Side-chain swaps in a minibinder against a Blattabacterium protein

The target is the type I restriction enzyme R protein N-terminal domain-containing protein from Blattabacterium.

Target sequence: MYCLNFFIEKHLLLKKVKNRIHVFCVIRKRFYLFTQEEMIRQYIIFLLKQVKNYKNSNIWVEYPLKINKLNKRLDILVQFNKEPHILIECKTPKIPITQKTFDQISIYNKTIKAPFLMISNGIKNFIFQVDKSNKKFSFLKYIP

Starting binder sequence: MRLLSPAEADEILRRRGIRPRNIVALKRIGPDEYVAIVILEDEEGGRPRISFLPYLLTRDEVRELLR

A model of the two together, with the target as the first chain:
């Protein structure tokens, strides 16, 4: 019942800033320049809150991470009881989700160690449960 | 806010030189400011590629559609 088009129609908050369209982020509480990725990020946050009842305090956006002295940012990290719960990578709708996408999120998760991973381009969602060794994945139908 | 049909949005965008076929939403963001969110679909290597593009419209442009 909740889909990207419904979110765009009913919930996406937009504003014009210096002749450019901006999207509101309910977690960071600021408007950011409209990009397809930002729109998808806000859609995924909407699903987390509306379908799974996660609170704003459970959700981190563009979470900073260091890997081998390189600064990286995770798109979305969901925490439960102050532990990593879901690591989420957002892609634009025009980018197909491939093995490279999966490899990238798996690398980040070696540090974060969340039990669930999610990759979404707003059209397709891939949700995985990760075992203790990070060598076995089970596909899930719904956001945990 | 009323969603425009694809044909209504296409007419507005065509007058501005843009020819999108799919309008997902038309949102009013100010007294003379509307945003049409348009889906464009393309294929590369047999895979669909979908883009969501925002177009800024004036009230007069939108009003012409509602006449």
């Amino acid at each position: 019942m909740y889909c990207l088009n419904f979110f765009i129609e009913k919930h996406l908050l937009l504003k014009k800033v210096k002749n450019r369209i901006h999207v509101f982020c309910v977690i960071r509480k600021r408007f950011y320049l409209f990009t397809q990725e930002e729109m998808i990020r806000q859609y995924i946050i909407f699903l987390l809150k509306q379908v799974k009842n996660y609170k704003n305090s459970n959700i981190w956006v563009e979470y900073p991470l260091k890997i081998n002295k390189l600064n990286k940012r995770l798109d979305i990290l969901v925490q439960f009881n102050k532990e990593p719960h879901i690591l989420i990578e957002c892609k634009t709708p025009k980018i197909p989700i491939t093995q490279k996408t999966f490899d990238q999120i798996s690398i980040y998760n070696k540090t974060i160690k969340a039990p669930f991973l999610m990759i979404s381009n707003g059209i397709k969602n891939f949700i995985f449960q990760v075992d203790k060794s990070n060598k076995k994945f089970s596909f899930l139908k719904y956001i945990p | 806010m009323r969603l425009l049909s694809p044909a209504e949005a296409d007419e507005i965008l065509r007058r501005r030189g843009i020819r999108p076929r799919n309008i997902v939403a038309l949102k009013r963001i100010g007294p003379d400011e509307y945003v049409a969110i348009v889906i464009l679909e393309d294929e590369e290597g047999g895979r669909p590629r979908i883009s969501f593009l925002p177009y800024l419209l004036t009230r007069d442009e939108v009003r012409e559609l509602l006449r």

All structures here are computed, and each outcome reflects a model's assessment of the interface rather than a measurement.

1. With arginine in place of the binder's Val24, predicted binding moves downward from the starting design, which serves as the baseline until a variant outranks it. Val24, on the first strand, rests against the target's helical Asn5 and Ile8. The variant has no reliable modelled pose, but a long, charged side chain plausibly fits poorly against this helix.

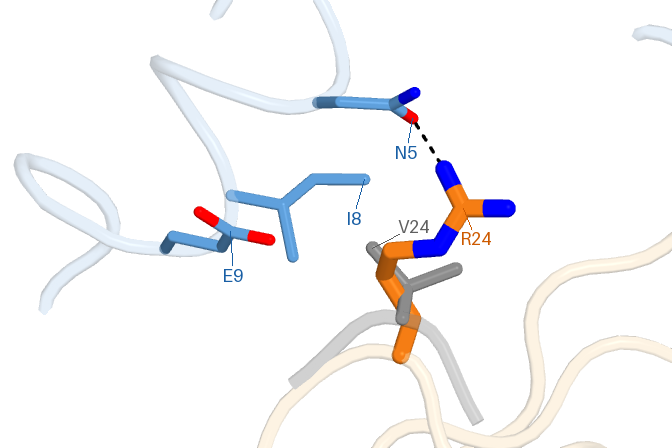
Arginine in place of Val24 near target Asn5, Ile8 and Glu9, with the old side chain gray, the new one orange and target residues blue. These views use one predicted model apiece and draw its polar contacts as dashes; the text follows the consensus of the predictions, so the two can differ.

2. A variant with asparagine in place of Ala25 and valine in place of Ile37 is predicted to be a weaker binder than the baseline. Ala25 touches target Glu9, while Ile37, on the second strand, meets target Ile8 and Phe34. The new contacts are uncertain, and this round alone cannot separate the swaps.

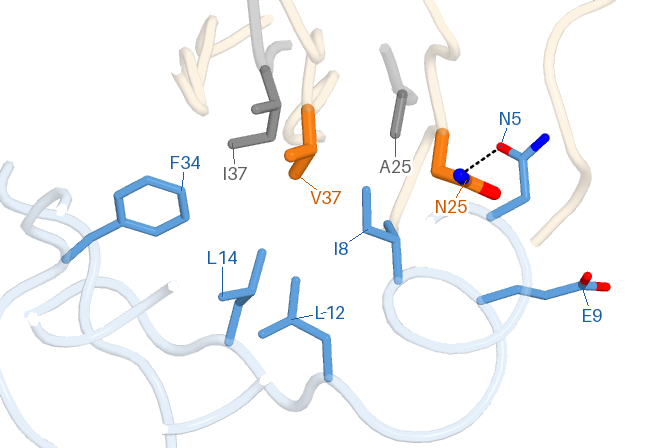
Asparagine in place of Ala25 and valine in place of Ile37, with target Ile8, Glu9 and Phe34.

3. With valine in place of Ile37 and tyrosine in place of Phe52, modelled engagement of the target intensifies. Val37 keeps target Ile8 but gives up Phe34. On the third strand, Tyr52 preserves the old ring's contacts with target Leu4, Ile8, Met39 and Pro93 and the backbone hydrogen bond to Gln36, and adds a hydrogen bond to Asn5. Binder Lys27 gains contacts with target Leu12 and Leu14, while binder Ile50 loses target Ile123. Tyrosine may suit a hydrophobic patch with a polar rim, though neither swap is tested alone. Both enter the baseline, and the tolerance for Val37 casts suspicion on Asn25 in round 2.

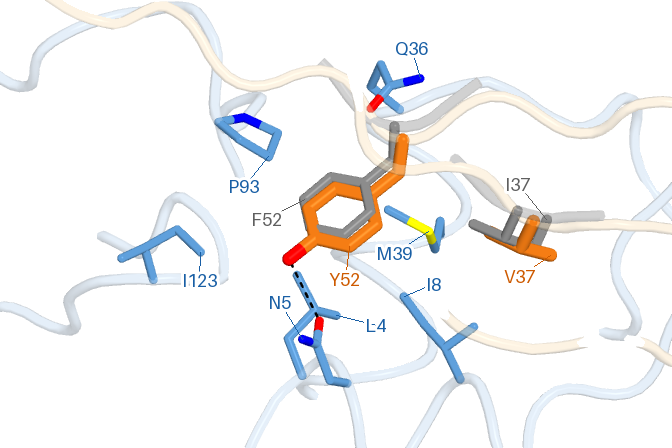
Valine in place of Ile37 and tyrosine in place of Phe52, with target Leu4, Asn5, Ile8, Gln36, Met39 and Pro93.

4. Proline in place of Val35 sends predicted binding sharply downward. Val35 lies against target Leu14 and Ile21. Proline lacks a backbone amide hydrogen and may distort the second strand, although the model offers no dependable pose to confirm this.

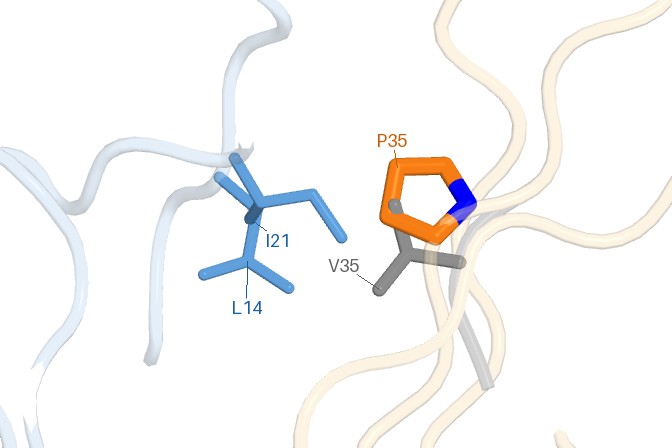
Proline in place of Val35, with target Leu14 and Ile21.

5. Serine in place of Lys27 and leucine in place of Ile29 give a much weaker predicted binder, with no settled pose. Lys27 hydrogen-bonds to the target backbone at Ile8, Glu9 and Leu12, and binder Ile29 touches target Leu14 and Lys16. Serine is probably too short to make those bonds, though the leucine may also contribute.

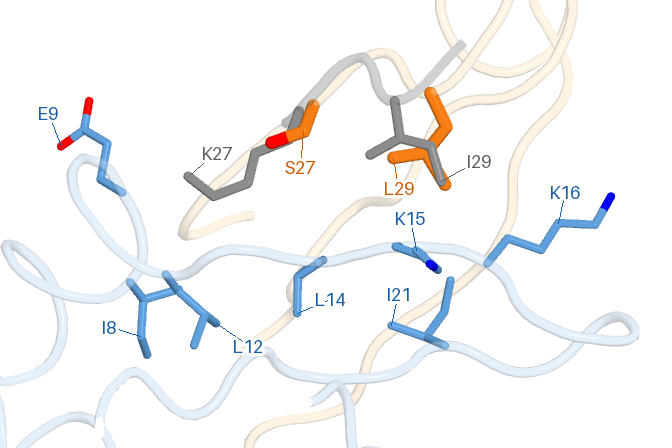
Serine in place of Lys27 and leucine in place of Ile29, with target Ile8, Glu9, Leu12, Leu14 and Lys16.

6. With tyrosine in place of Val37 and valine in place of Pro54, computed engagement wanes greatly. Val37 contacts target Ile8, and the binder's Pro54 sits against target Ile21 and Phe34. Both replacements are bulkier, so crowding is a reasonable inference, but their placement is unresolved.

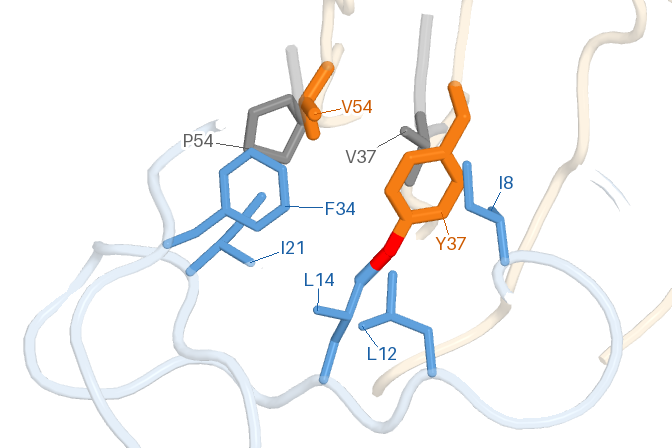
Tyrosine in place of Val37 and valine in place of Pro54, with target Ile8, Ile21 and Phe34.

7. Per the model, arginine in place of Ala25 moves binding far downward. Ala25 lies close against target Ile8 and Glu9. Arginine could in principle pair with that glutamate, yet no credible pose emerges. Together with round 2, this suggests room for only a small side chain.

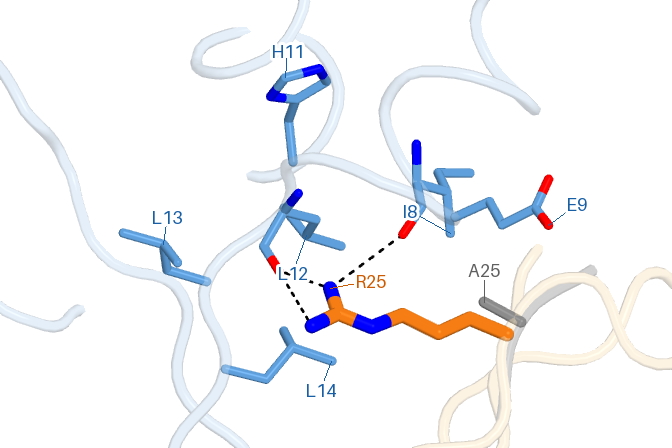
Arginine in place of Ala25, with target Ile8, Glu9 and their neighbors.

8. The variant with glutamate in place of Ile39 is predicted to be by far the stronger binder, and it becomes the baseline. Ile39 has no consistent target contact, whereas Glu39 hydrogen-bonds to target Asn5. Binder Asp42 also gains a salt bridge to target Lys94. These polar links appear to outweigh the packing lost between binder Ile29 and target Leu14 and Lys16, and between binder Glu33 and that same lysine.

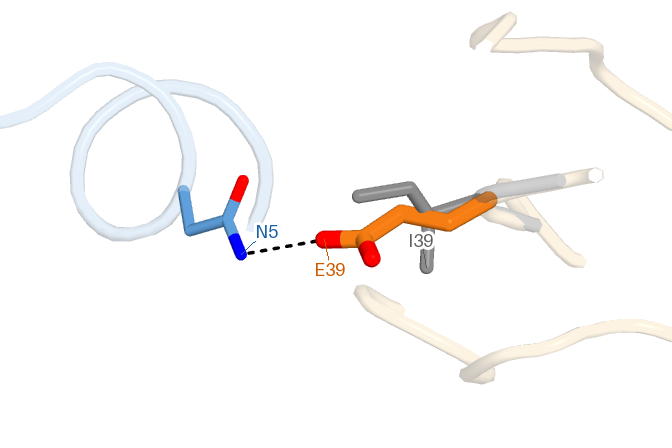
Glutamate in place of Ile39, with target Asn5.

9. With tryptophan in place of Lys27, predicted engagement falls away steeply and the pose becomes uncertain. Lysine lays its flexible chain along target Leu12 and Leu14 and offers its amino group to the target backbone. A rigid indole with a single donor probably cannot reproduce that arrangement.

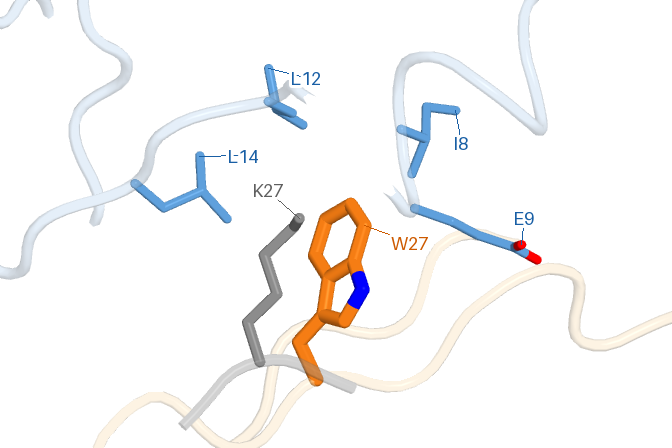
Tryptophan in place of Lys27, with target Ile8, Glu9, Leu12 and Leu14.

10. Leucine in place of Val24 and isoleucine in place of Pro54 move modelled binding far below the baseline. The valine meets target Asn5 and Ile8, and the proline meets target Ile21 and Phe34. Both swaps add bulk while staying hydrophobic, which hints at a size limit, but no trustworthy pose shows where.

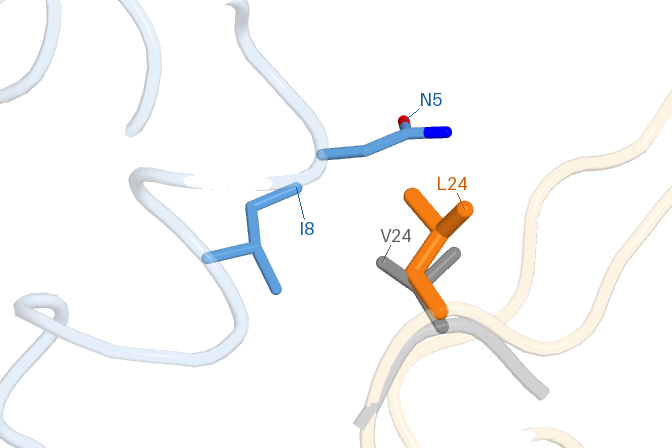
Leucine in place of Val24, with target Asn5 and Ile8.

11. A variant with tryptophan in place of Val37 and isoleucine in place of Leu56 is expected to bind much more weakly. The original residues touch target Ile8 and Lys16, respectively, and the new contacts cannot be assigned. As in round 6, an aromatic ring at binder position 37 may be too large, though a second swap again clouds the comparison.

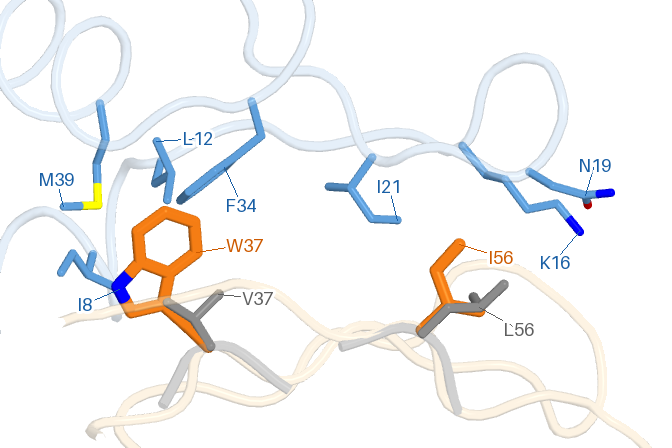
Tryptophan in place of Val37 and isoleucine in place of Leu56, laid onto the baseline's pose near target Ile8, Lys16 and Phe34.

12. With lysine in place of Glu39 and arginine in place of Glu44, modelled engagement wanes. The hydrogen bond from Glu39 to target Asn5 disappears, as does binder Asp42's salt bridge to target Lys94. Glu44, in a binder loop, only grazes that lysine, and neither new residue holds a lasting contact. Added packing by binder Ala25, Ile29 and Ile50 apparently fails to make up for the lost polar links.

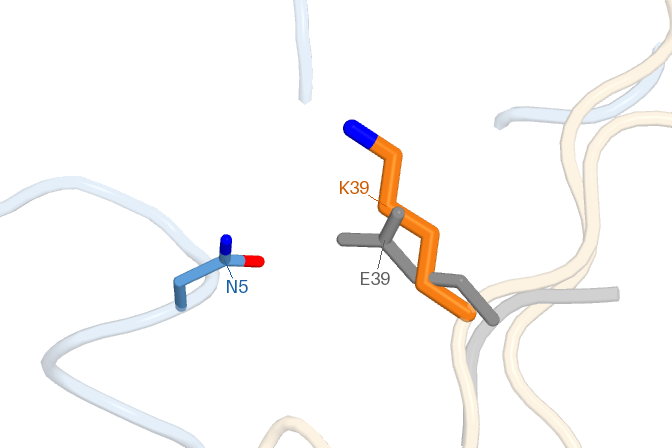
Lysine in place of Glu39, with target Asn5.

13. Leucine in place of Lys27 and serine in place of Glu39 drive predicted binding steeply downward, leaving no clear pose. Leucine's side chain cannot hydrogen-bond to the target backbone, and serine may fall short of target Asn5. Either loss could matter.

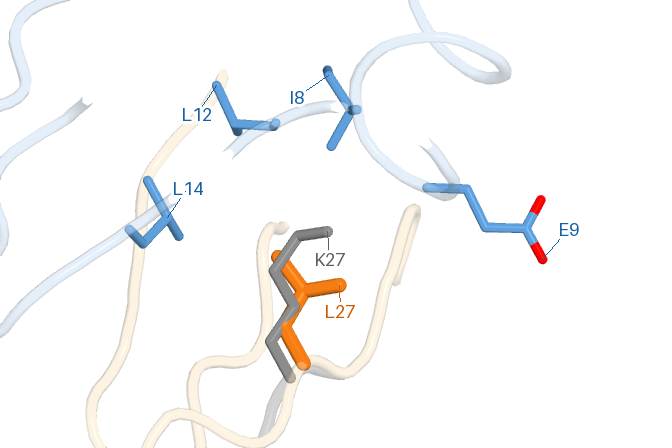
Leucine in place of Lys27, with target Ile8, Glu9, Leu12 and Leu14.

14. Isoleucine in place of Pro54 yields a far weaker predicted binder. This swap alone thus suffices for a loss like that in round 10, leaving the effect of Leu24 open. The model cannot place the variant reliably, but a branched side chain may be too bulky beside target Ile21 and Phe34.

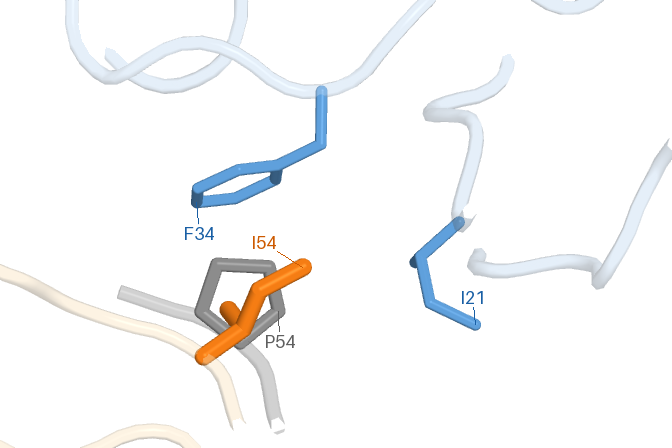
Isoleucine in place of Pro54, with target Ile21 and Phe34.

15. With phenylalanine in place of Tyr52 and isoleucine in place of Pro54, computed engagement drops heavily and the pose is unresolved. Phenylalanine lacks the hydroxyl that can bond to target Asn5. Since Ile54 is so costly alone, however, this round says little about that bond's worth.

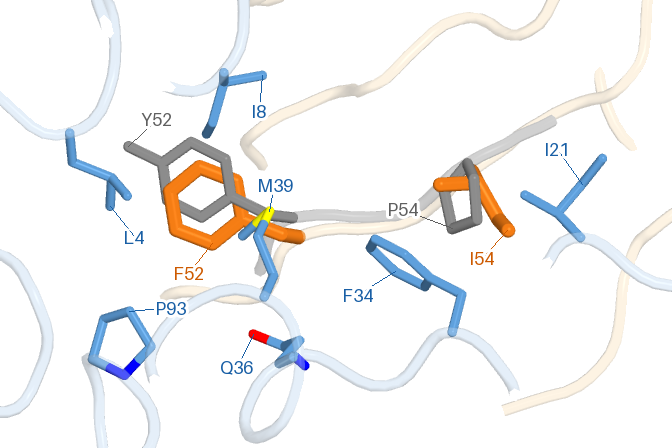
Phenylalanine in place of Tyr52 and isoleucine in place of Pro54, with target Leu4, Ile8, Ile21, Phe34 and Met39.

16. Tyrosine in place of Lys27 and phenylalanine in place of Tyr52 move binding far downward in the model. The swaps remove the amino group that bonds to the target backbone and the hydroxyl near target Asn5. No firm pose apportions the loss, though round 9 suggests that a ring at binder position 27 is poorly tolerated.

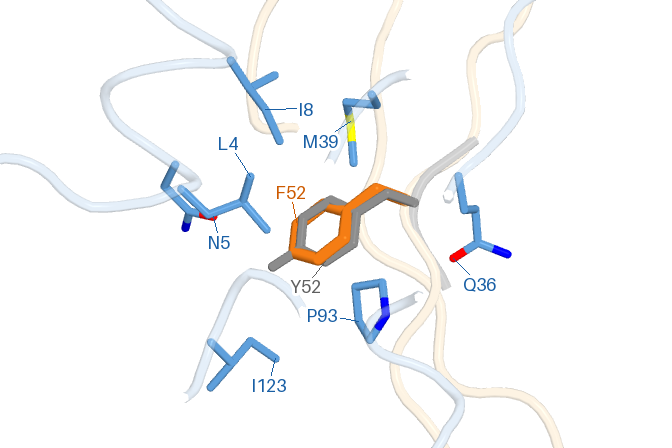
Phenylalanine in place of Tyr52, with target Leu4, Asn5, Ile8, Met39 and Pro93.

17. The variant with leucine in place of Lys27 and serine in place of Asp42 is predicted to be much the weaker binder, and its placement is uncertain. It gives up both the lysine's hydrogen-bonding tip and the charge that pairs with target Lys94. Every variant lacking binder Lys27 fares badly, which points to that swap without clearing the other.

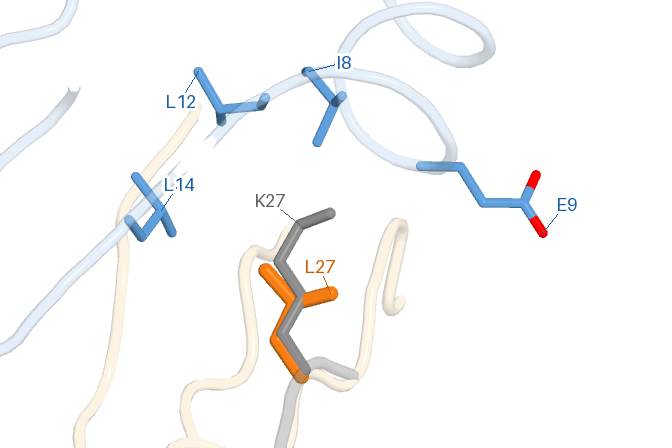
Leucine in place of Lys27, with target Ile8, Glu9, Leu12 and Leu14.

18. With asparagine in place of Glu44 and alanine in place of Pro54, predicted engagement intensifies, and both swaps join the baseline. Ala54 keeps proline's contacts with target Ile21 and Phe34. Binder Asn44 has no steady partner, where glutamate brushed target Lys94, and binder Glu33 regains its packing against target Lys16. Alanine may fit the limited space while suiting the strand better than proline, but the contacts do not settle which swap helps.

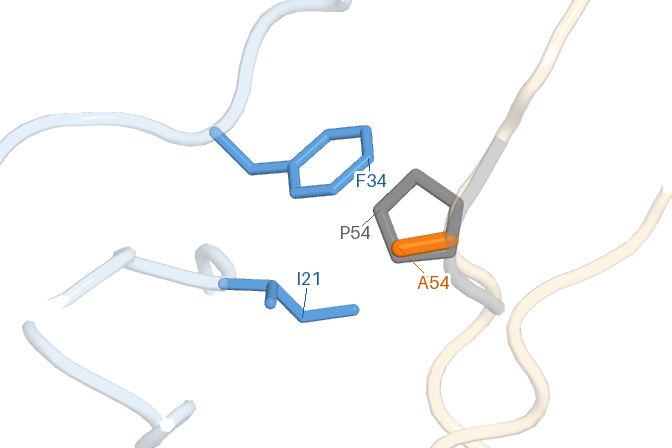
Alanine in place of Pro54, with target Ile21 and Phe34.

The best design is that of round 18, carrying Val37, Glu39, Asn44, Tyr52 and Ala54. It ranks far above the start in predicted binding, and its interface is modelled with confidence.

Final binder sequence: MRLLSPAEADEILRRRGIRPRNIVALKRIGPDEYVAVVELEDENGGRPRISYLAYLLTRDEVRELLR

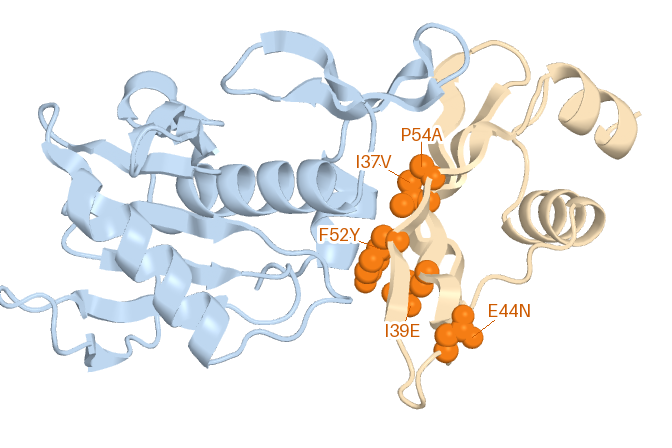
The final complex, with the target pale blue, the binder pale orange and the side chains that differ from the start as orange spheres.

The predictions favor a binder that combines compact hydrophobic packing with well-placed hydrogen bonds. Binder position 27 calls for lysine, which reaches the target backbone at Ile8, Glu9 and Leu12. Glutamate at 39 and tyrosine at 52 both bond to target Asn5, and the tyrosine ring also covers target Leu4, Ile8, Met39 and Pro93. Binder Glu33 supplies a salt bridge to target Lys16.

Around these, the model prefers small nonpolar binder residues: Val24, Ala25 and Val37 against target Ile8, Val35 against target Leu14 and Ile21, and Ala54 against target Ile21 and Phe34. In the binder, it disfavors replacing Lys27, arginine at 24 or 25, proline at 35 and isoleucine at 54. On the less direct evidence of paired swaps, aromatic rings at 37, valine at 54 and loss of the glutamate at 39 are also best avoided.